The target is a MADF domain-containing protein from the ant Trachymyrmex cornetzi, possibly just one domain of it. The binder is an antibody Fv, with each chain numbered sequentially. Every structure and binding effect described here is computed, not measured.

Target sequence: MEKEEEFDYSNTYDASPDDLELIKLVRSNPGLWNNSLKIYNKIEEKNLVWSMIGQNLSTPLSGLDAQKKFSNLRSTFGRLYKKVVQSQPKSGSAGNHPVYIPSWPLYNELLFLKDAIKPRK

Starting design: VH: QVQLKQSGAELVRPGASVKLSCKASGYDFDVYNVNWLKKRPGQGLEWIARIRTYDGETYYNENFKDKATLTAEKSSSNVYMQLSSLTSEDSAVYFCARFYFESRSNSLEPQAVWGTGTTVTVSS VL: DIVMTQSQKFMSTSGGDRVSITCKTSQNAGNGVAWFQQKPGQSPKLLIYSASYRNTGVSDRFTGSGSGTEFIFTISYAQSEDLADYFCHQRGKNQWTFGAGTKLELK

In silico complex, binder last:
């Protein structure tokens, strides 16, 4: 394959071990992001999950603060994911379009969100 | 099934060290912290420390920072606690534990998993 | 550290009565308190989490209530299989803390 890879060298995206811990806990709780589960639509139960995640972090947070931190990570992932999707070759294309590869260390850890945040066309 | 299996009872002399093990199974080892606790007869549980298993970062109760050392081995899904400079005050049952919720189904499923416990007896 | 205080070290039951155990916290714990049952020679068993929610498979005879700094655990009809130690638990800022426990005994 002759495609060039495009790396994001801006290094504007922070990553910490605490952020990775939060991501791993959210990924293990699909009721927070998988809309085919009934708990996804139950705000009280989701708030309990966020509270328990916050309390189980190595540096504890309230459920609201844990949710806010994850929302920021999700927003960053969404922006990068959009760039990845837009860099994909279009149907029937075999050109030399570079495939965008995010440099953010947490990008791959957030891939479980891709169906929840993909652009609607 | 989520399980924490602990090593067997230890009879040790004062001044010695002992290394206790806690083997995790039935879940993604690097997602959840592991905590260690001490239980002496007639007393409440004391929290010793926790370890973040994916990177080995540890957080100690100040009262145990010179007594206990936690490590994790991801390849075997083991957490270890070494107790040093043992005295009679260290005779206790020691538990490893993991407490987290799981929301994989259509309902909230809390999981509080305790290890089987390891009795340490420090005897002259 | 959040100190958790169970003022009753022992409680007695004749069977069939209502038993209530109180846990007070030194700081506001919100609803972040759990209740455990421990029988001799066994690991603790989670009964109540987040102050008032029963764990899966736990009898509706067990209830929890309270918020902030005072929490109450209640057995509505105490039975012989309920003779055990009961303790509250809460995670503080950076560490776990536990009540000293309340032993439920036959009168």
């Amino acid at each position: 394959m002759e495609k060039e890879e495009e790396f994001d060298y801006s290094n504007t995206y922070d990553a910490s071990p605490d952020d990775l811990e939060l991501i791993k806990l959210v990924r293990s709780n699909p009721g927070l992001w998988n809309n085919s589960l009934k708990i996804y639509n139950k705000i009280e139960e989701k708030n309990l999950v966020w509270s328990m995640i916050g309390q189980n972090l190595s540096t504890p947070l309230s459920g609201l603060d844990a949710q806010k931190k994850f929302s920021n990570l999700r927003s960053t992932f969404g922006r990068l994911y959009k760039k990845v999707v837009q860099s994909q070759p279009k149907s029937g294309s075999a050109g030399n379009h570079p495939v965008y590869i995010p440099s953010w260390p947490l990008y791959n850890e957030l891939l479980f969100l891709k169906d929840a945040i993909k652009p609607r066309k | 099934q989520v399980q924490l299996k602990q090593s067997g009872a230890e009879l040790v002399r004062p001044g010695a060290s002992v290394k206790l093990s806690c083997k995790a199974s039935g879940y993604d080892f690097d997602v959840y912290n592991v905590n260690w606790l001490k239980k002496r007869p007639g007393q409440g549980l004391e929290w010793i420390a926790r370890i973040r298993t994916y990177d080995g970062e540890t957080y100690y109760n100040e009262n145990f920072k010179d007594k206990a050392t936690l490590t994790a081995e991801k390849s075997s899904s083991n957490v270890y606690m070494q107790l040093s400079s043992l005295t009679s005050e260290d005779s206790a049952v020691y538990f490893c534990a993991r407490f987290y919720f799981e929301s994989r189904s259509n309902s909230l499923e809390p999981q509080a998993v305790w290890g089987t416990g390891t009795t340490v007896t420090v005897s002259s | 550290d959040i100190v958790m205080t169970q003022s009753q070290k022992f409680m007695s039951t004749s069977g069939g009565d209502r038993v209530s155990i109180t846990c007070k916290t030194s700081q506001n714990a919100g609803n972040g308190v759990a209740w455990f049952q421990q029988k001799p020679g066994q690991s603790p068993k989670l009964l109540i989490y987040s102050a008032s929610y029963r764990n899966t498979g736990v009898s509706d005879r067990f209830t929890g209530s309270g918020s902030g700094t005072e929490f109450i655990f209640t057995i509505s009809y105490a039975q012989s299989e309920d003779l055990a130690d009961y303790f509250c638990h809460q995670r503080g800022k950076n560490q776990w803390t536990f009540g000293a426990g309340t032993k439920l005994e036959l009168k």

The site spans two helical stretches of the target, Pro17 to Ser28 and Glu45 to Asn56, together with the segment between them and a loop from Leu57 to Pro60. Each variant is built on and compared with the template, the best design so far, which is initially the starting design.

## Variant 1

The replacements are heavy-chain Tyr100 to Trp, heavy-chain Arg104 to Trp and light-chain Ser50 to Arg. Tyr100 rests against target Leu25 and Asn56, Arg104 meets Pro30, and Ser50 grazes Leu48.

With these in place, predicted engagement is far worse than the template's. The complex has no reliable pose, so new contacts are unknown. Three larger side chains may crowd the interface.

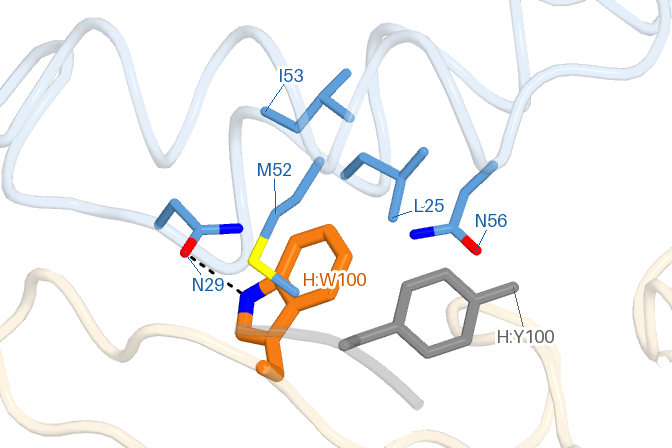
Heavy-chain Tyr100 to Trp near target Leu25 and Asn56, with the old side chain gray, the new one orange and target residues blue. In every panel, a dashed line is a polar contact in that particular model; the discussion ignores those that don't recur across predictions.

## Variant 2

Heavy-chain Phe101 to Tyr alters a ring lying on target Met52. Heavy-chain Ser105 to Thr alters a residue that only brushes Leu37 and Ile39.

The pair reduces predicted binding and leaves the pose uncertain. A hydroxyl may be unwelcome beside the nonpolar methionine, although the threonine could also be responsible.

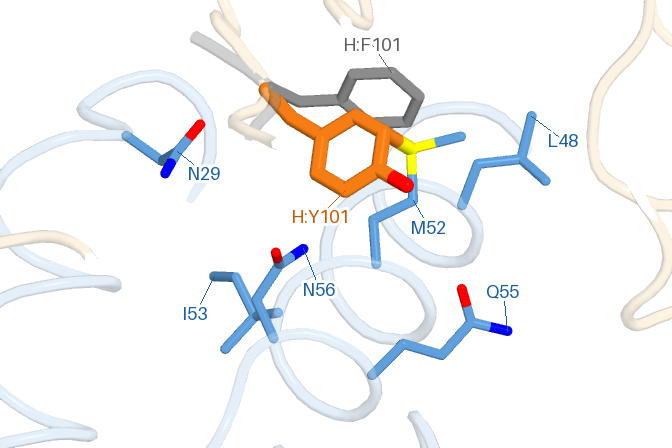
Heavy-chain Phe101 to Tyr near target Met52 and Ile53.

## Variant 3

This variant combines heavy-chain Tyr32 to Trp and Asp55 to Asn. Tyr32 sits against target Leu25, while Asp55 hardly reaches Pro17.

The prediction flags a loss of affinity. No dependable pose emerges, but the larger indole may fit poorly against the leucine.

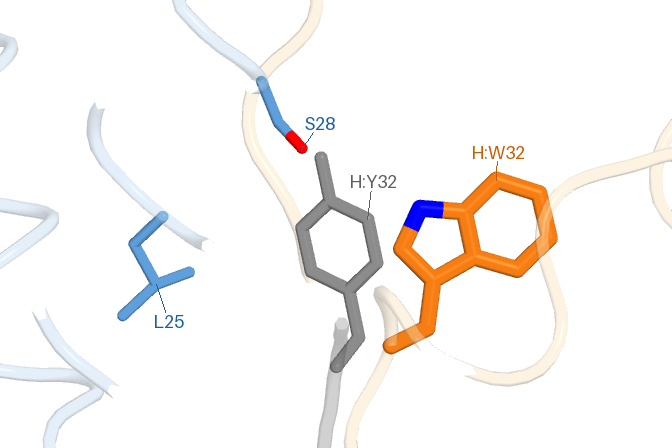
Heavy-chain Tyr32 to Trp, overlaid on the template's pose, near target Leu25 and Ser28.

## Variant 4

The heavy-chain replacements are Asp55 to Leu, Phe101 to Trp and Ser103 to Glu. Asp55 skims target Pro17, Phe101 covers Met52, and Ser103 hydrogen-bonds to Asn29 and the backbone of Gly31.

With this trio, the target is predicted to be engaged much less well, in no settled orientation. Glutamate is probably too long for the serine's close-range bonds, and tryptophan may add crowding.

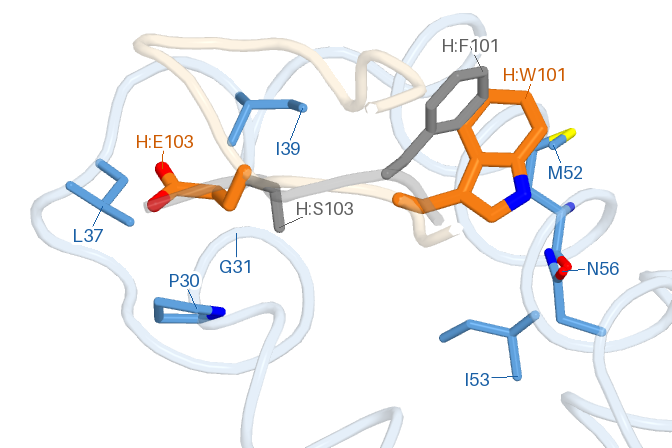
Heavy-chain Ser103 to Glu and Phe101 to Trp, overlaid on the template's pose, near target Gly31, Ile39 and Met52.

## Variant 5

Heavy-chain Asp30 to Asn neutralizes the salt-bridge partner of target Lys24. Heavy-chain Tyr100 to Asp exchanges the ring touching Leu25 and Asn56.

Together they sharply reduce predicted binding. The pose is unresolved, but a short, charged side chain seems a poor substitute for an aromatic surface beside leucine.

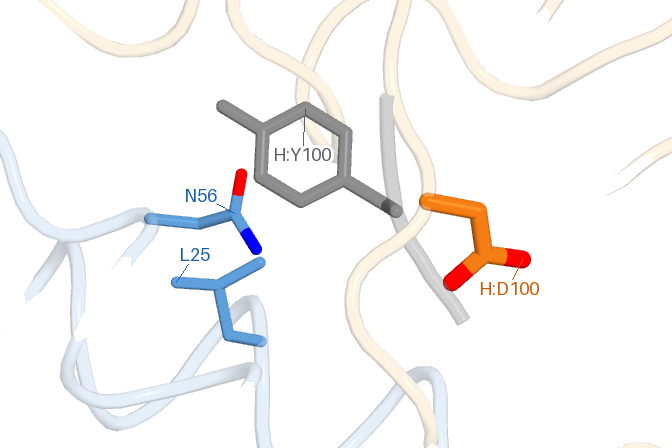
Heavy-chain Tyr100 to Asp, overlaid on the template's pose, near target Leu25 and Asn56.

## Variant 6

Here heavy-chain Arg50 to Tyr accompanies light-chain Lys93 to Ile. Arg50 leans on target Ser58 and hydrogen-bonds to its backbone, while Lys93 is marginally in reach of Pro60.

The calculation points to a large loss of affinity and offers no trustworthy pose. A bulky, rigid ring may not fit where the flexible arginine lies.

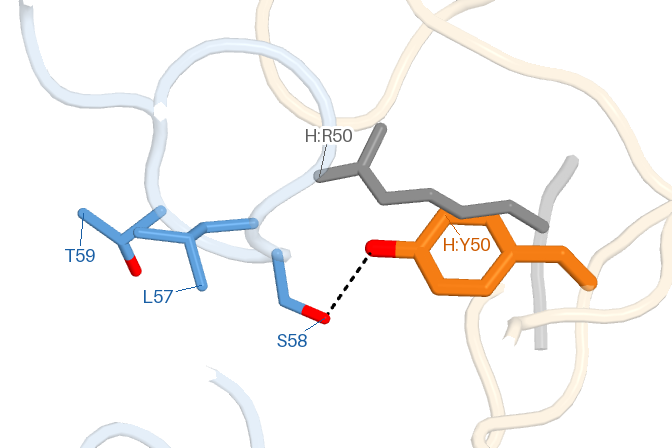
Heavy-chain Arg50 to Tyr near target Leu57, Ser58 and Thr59.

## Variant 7

The replacements are heavy-chain Asn33 to Ser and Tyr100 to Thr. Asn33 hydrogen-bonds to target Glu21, Ser58 and the backbone of Asn56, and Tyr100 contacts Leu25 and Asn56.

With both in place, predicted engagement falls below the template's, and placement is uncertain. Serine probably cannot bridge the amide's partners, and threonine offers less packing surface than tyrosine.

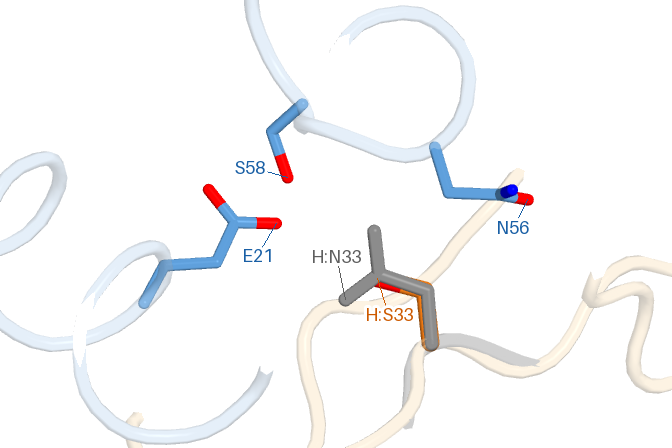
Heavy-chain Asn33 to Ser, overlaid on the template's pose, near target Glu21, Asn56 and Ser58.

## Variant 8

Heavy-chain Ser103 to Thr, Ser105 to Gly and Asn106 to Asp all lie in CDR-H3. Ser103 bonds to target Asn29 and Gly31, Ser105 grazes Leu37 and Ile39, and Asn106 lies against Lys38, hydrogen-bonding to its backbone.

The combination boosts predicted binding and becomes the template. Thr103 keeps some of the hydrogen bonding to Asn29 and Gly31 and adds packing on Ile39 and Val49. Gly105 stays peripheral, Asp106 retains the Lys38 contacts, and light-chain Asn94 now meets Pro60. Threonine's methyl may fill a nonpolar gap, and aspartate may suit the nearby lysine, but their contributions cannot be separated.

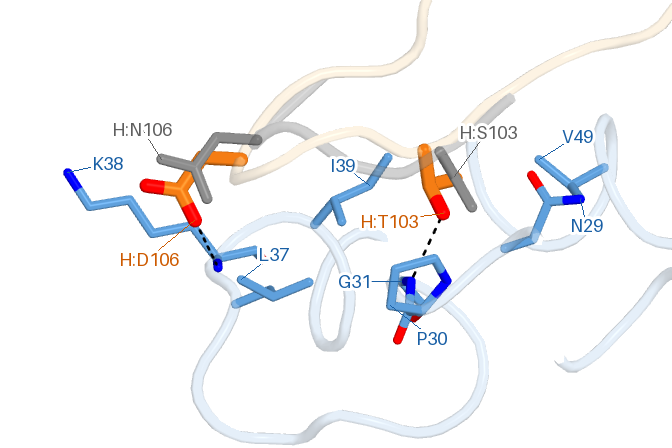
Heavy-chain Ser103 to Thr and Asn106 to Asp near target Asn29, Gly31, Lys38, Ile39 and Val49.

## Variant 9

The heavy-chain replacements are Thr103 to Ile and Asp106 to Asn. Thr103 combines bonds to target Asn29 and Gly31 with packing on Ile39 and Val49, while Asp106 contacts Lys38.

A large drop in affinity is predicted, with no credible pose. Because the starting design accommodates Asn106, suspicion falls mainly on isoleucine, which is bulkier than threonine and lacks its hydroxyl.

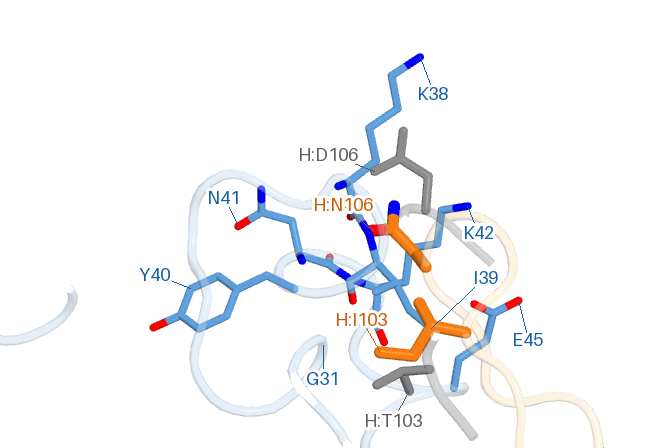
Heavy-chain Thr103 to Ile and Asp106 to Asn, overlaid on the template's pose, near target Gly31, Lys38 and Ile39.

## Variant 10

Heavy-chain Tyr100 to Asp is paired with heavy-chain Gly105 to Arg. Tyr100 touches target Leu25 and Asn56, and Gly105 lightly brushes Leu37 and Ile39.

With this pair, modelled engagement is far weaker and the orientation unclear. Every variant replacing Tyr100 fares worse, suggesting that its ring fits well, though it is never changed alone. Arginine may also be repelled by target Lys38.

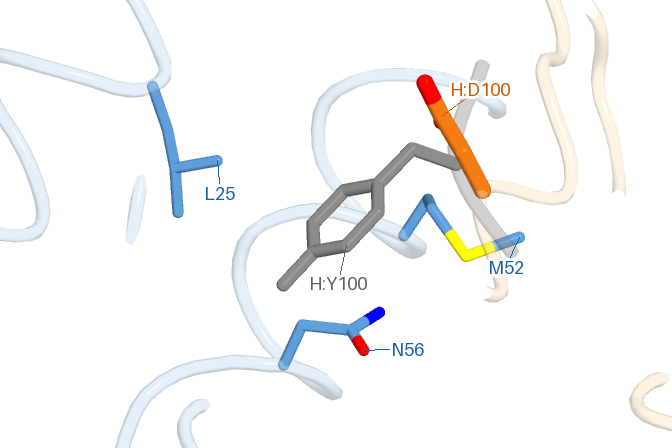
Heavy-chain Tyr100 to Asp, overlaid on the template's pose, near target Leu25, Met52 and Asn56.

## Variant 11

The replacements are heavy-chain Arg52 to Tyr and light-chain Arg91 to Leu. Arg52 lies against target Pro17 and forms salt bridges with Asp18 and Glu21. Arg91 rests on Met52 and hydrogen-bonds to Asn56.

These changes greatly reduce predicted binding, and no firm pose is found. Tyrosine cannot form salt bridges and leucine's side chain cannot hydrogen-bond, so either could account for the loss.

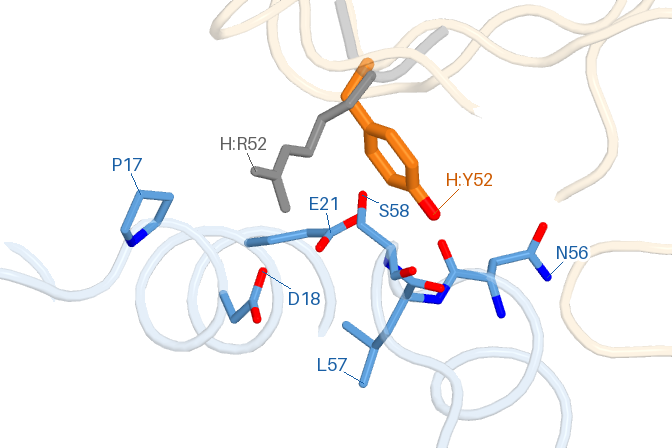
Heavy-chain Arg52 to Tyr, overlaid on the template's pose, near target Pro17, Asp18 and Glu21.

## Variant 12

Heavy-chain Tyr54 to Asp comes with light-chain Lys93 to Tyr. In the template, Tyr54 lies across target Leu20 and Lys24, and Lys93 just reaches Gln55.

The prediction signals a steep loss of affinity, without a reliable pose. Aspartate probably gives up the ring's packing while bringing negative charge close to target Glu21.

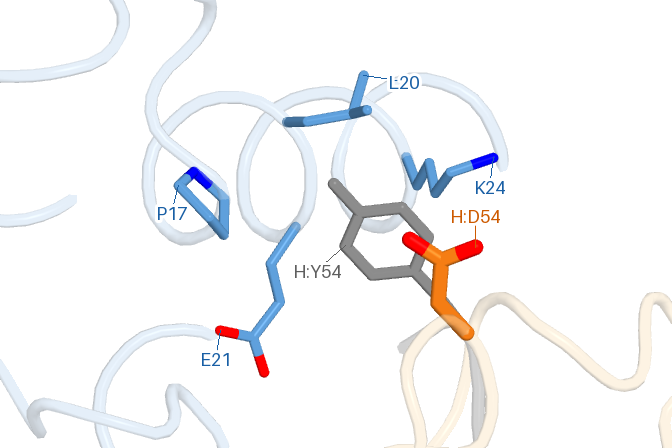
Heavy-chain Tyr54 to Asp, overlaid on the template's pose, near target Leu20, Glu21 and Lys24.

## Variant 13

The heavy-chain replacements are Tyr54 to Phe and Leu108 to Pro. Tyr54 contacts target Leu20 and Lys24, and Leu108 contacts Ile39 and Glu45.

With these in place, predicted engagement exceeds the template's, and both are carried forward. Phe54 spreads over Pro17, Leu20, Glu21 and Lys24, suggesting that the ring matters more than the hydroxyl. Pro108 sits against Glu45, Leu48 and Val49 and may stiffen its loop.

Heavy-chain Pro110 and light-chain Tyr49 gain contact with target Met52, and heavy-chain Glu57 no longer sits close to the like charge of target Asp18. The predicted gain comes despite losing the heavy-chain Asp30 salt bridge to Lys24 and the Tyr100 contact with Leu25.

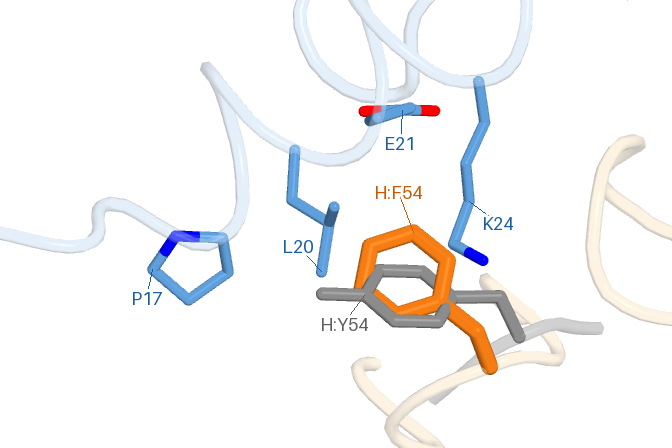
Heavy-chain Tyr54 to Phe near target Pro17, Leu20, Glu21 and Lys24.

## Variant 14

This variant combines heavy-chain Arg50 to Thr and Gly105 to Asp. Arg50 touches target Ser58 and bonds to its backbone, while Gly105 grazes Ile39.

The pair boosts predicted binding and becomes the template. Asp105 lies against Lys38 and forms backbone hydrogen bonds with Lys38 and Ile39, probably anchoring the loop. Thr50 makes no lasting target contact, but light-chain Arg91 takes up bonding to the Ser58 backbone. The Arg50 contact thus seems dispensable, consistent with bulk being the difficulty in variant 6. Heavy-chain Tyr100 gains packing on Asn56, while Thr103 loses its bond to Gly31.

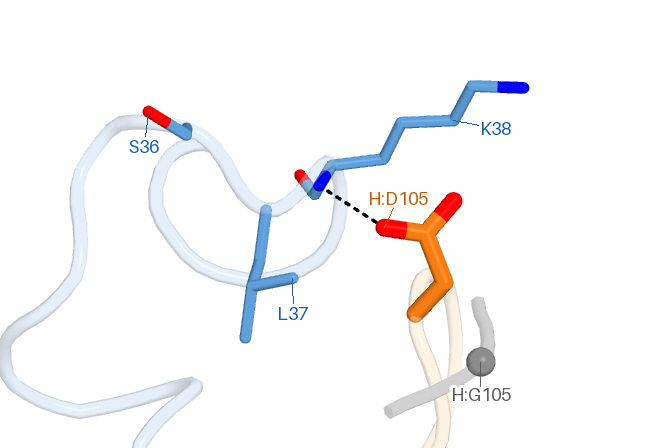
Heavy-chain Gly105 to Asp near target Ser36, Leu37 and Lys38.

## What the target favors

Variant 14 is the best design overall, with a confidently modelled interface and far better predicted binding than the start. It carries heavy-chain Thr50, Phe54, Thr103, Asp105, Asp106 and Pro108.

Final design: VH: QVQLKQSGAELVRPGASVKLSCKASGYDFDVYNVNWLKKRPGQGLEWIATIRTFDGETYYNENFKDKATLTAEKSSSNVYMQLSSLTSEDSAVYFCARFYFETRDDSPEPQAVWGTGTTVTVSS VL: DIVMTQSQKFMSTSGGDRVSITCKTSQNAGNGVAWFQQKPGQSPKLLIYSASYRNTGVSDRFTGSGSGTEFIFTISYAQSEDLADYFCHQRGKNQWTFGAGTKLELK

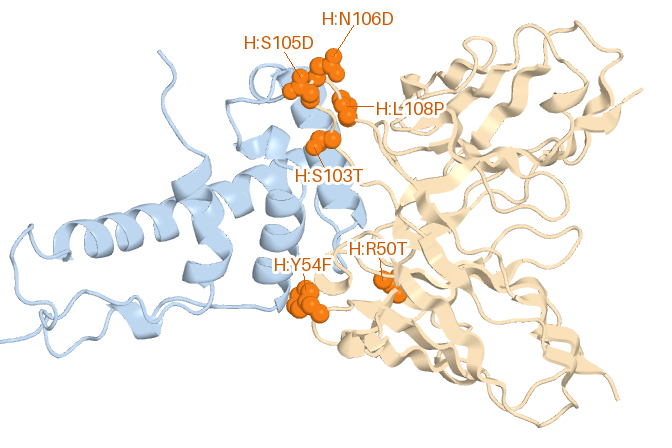
The final complex, with the target pale blue, the binder pale orange and side chains that differ from the start as orange spheres.

Along the target's Pro17 to Leu25 stretch, the predictions favor heavy-chain Arg52 opposite Asp18 and Glu21, an aromatic ring at position 54, and Val31 and Tyr32 against Leu25. Heavy-chain Asn33 and light-chain Arg91 supply hydrogen bonds around target Gln55 to Ser58.

Across target Leu48 to Asn56, they favor ring-shaped side chains: heavy-chain Tyr100, Phe101, Pro108 and Pro110, with light-chain Tyr49, Tyr53 and Trp96. Heavy-chain position 103 suits a small hydroxyl-bearing residue between target Asn29 and Ile39, and positions 105 and 106 suit aspartates beside target Lys38.

They disfavor enlarging heavy-chain Tyr32 or Phe101, replacing Tyr100, removing Arg52's charge, or placing tyrosine at 50, aspartate at 54 or a large residue at 103. Since every variant changes several residues, each preference is an inference from combined effects.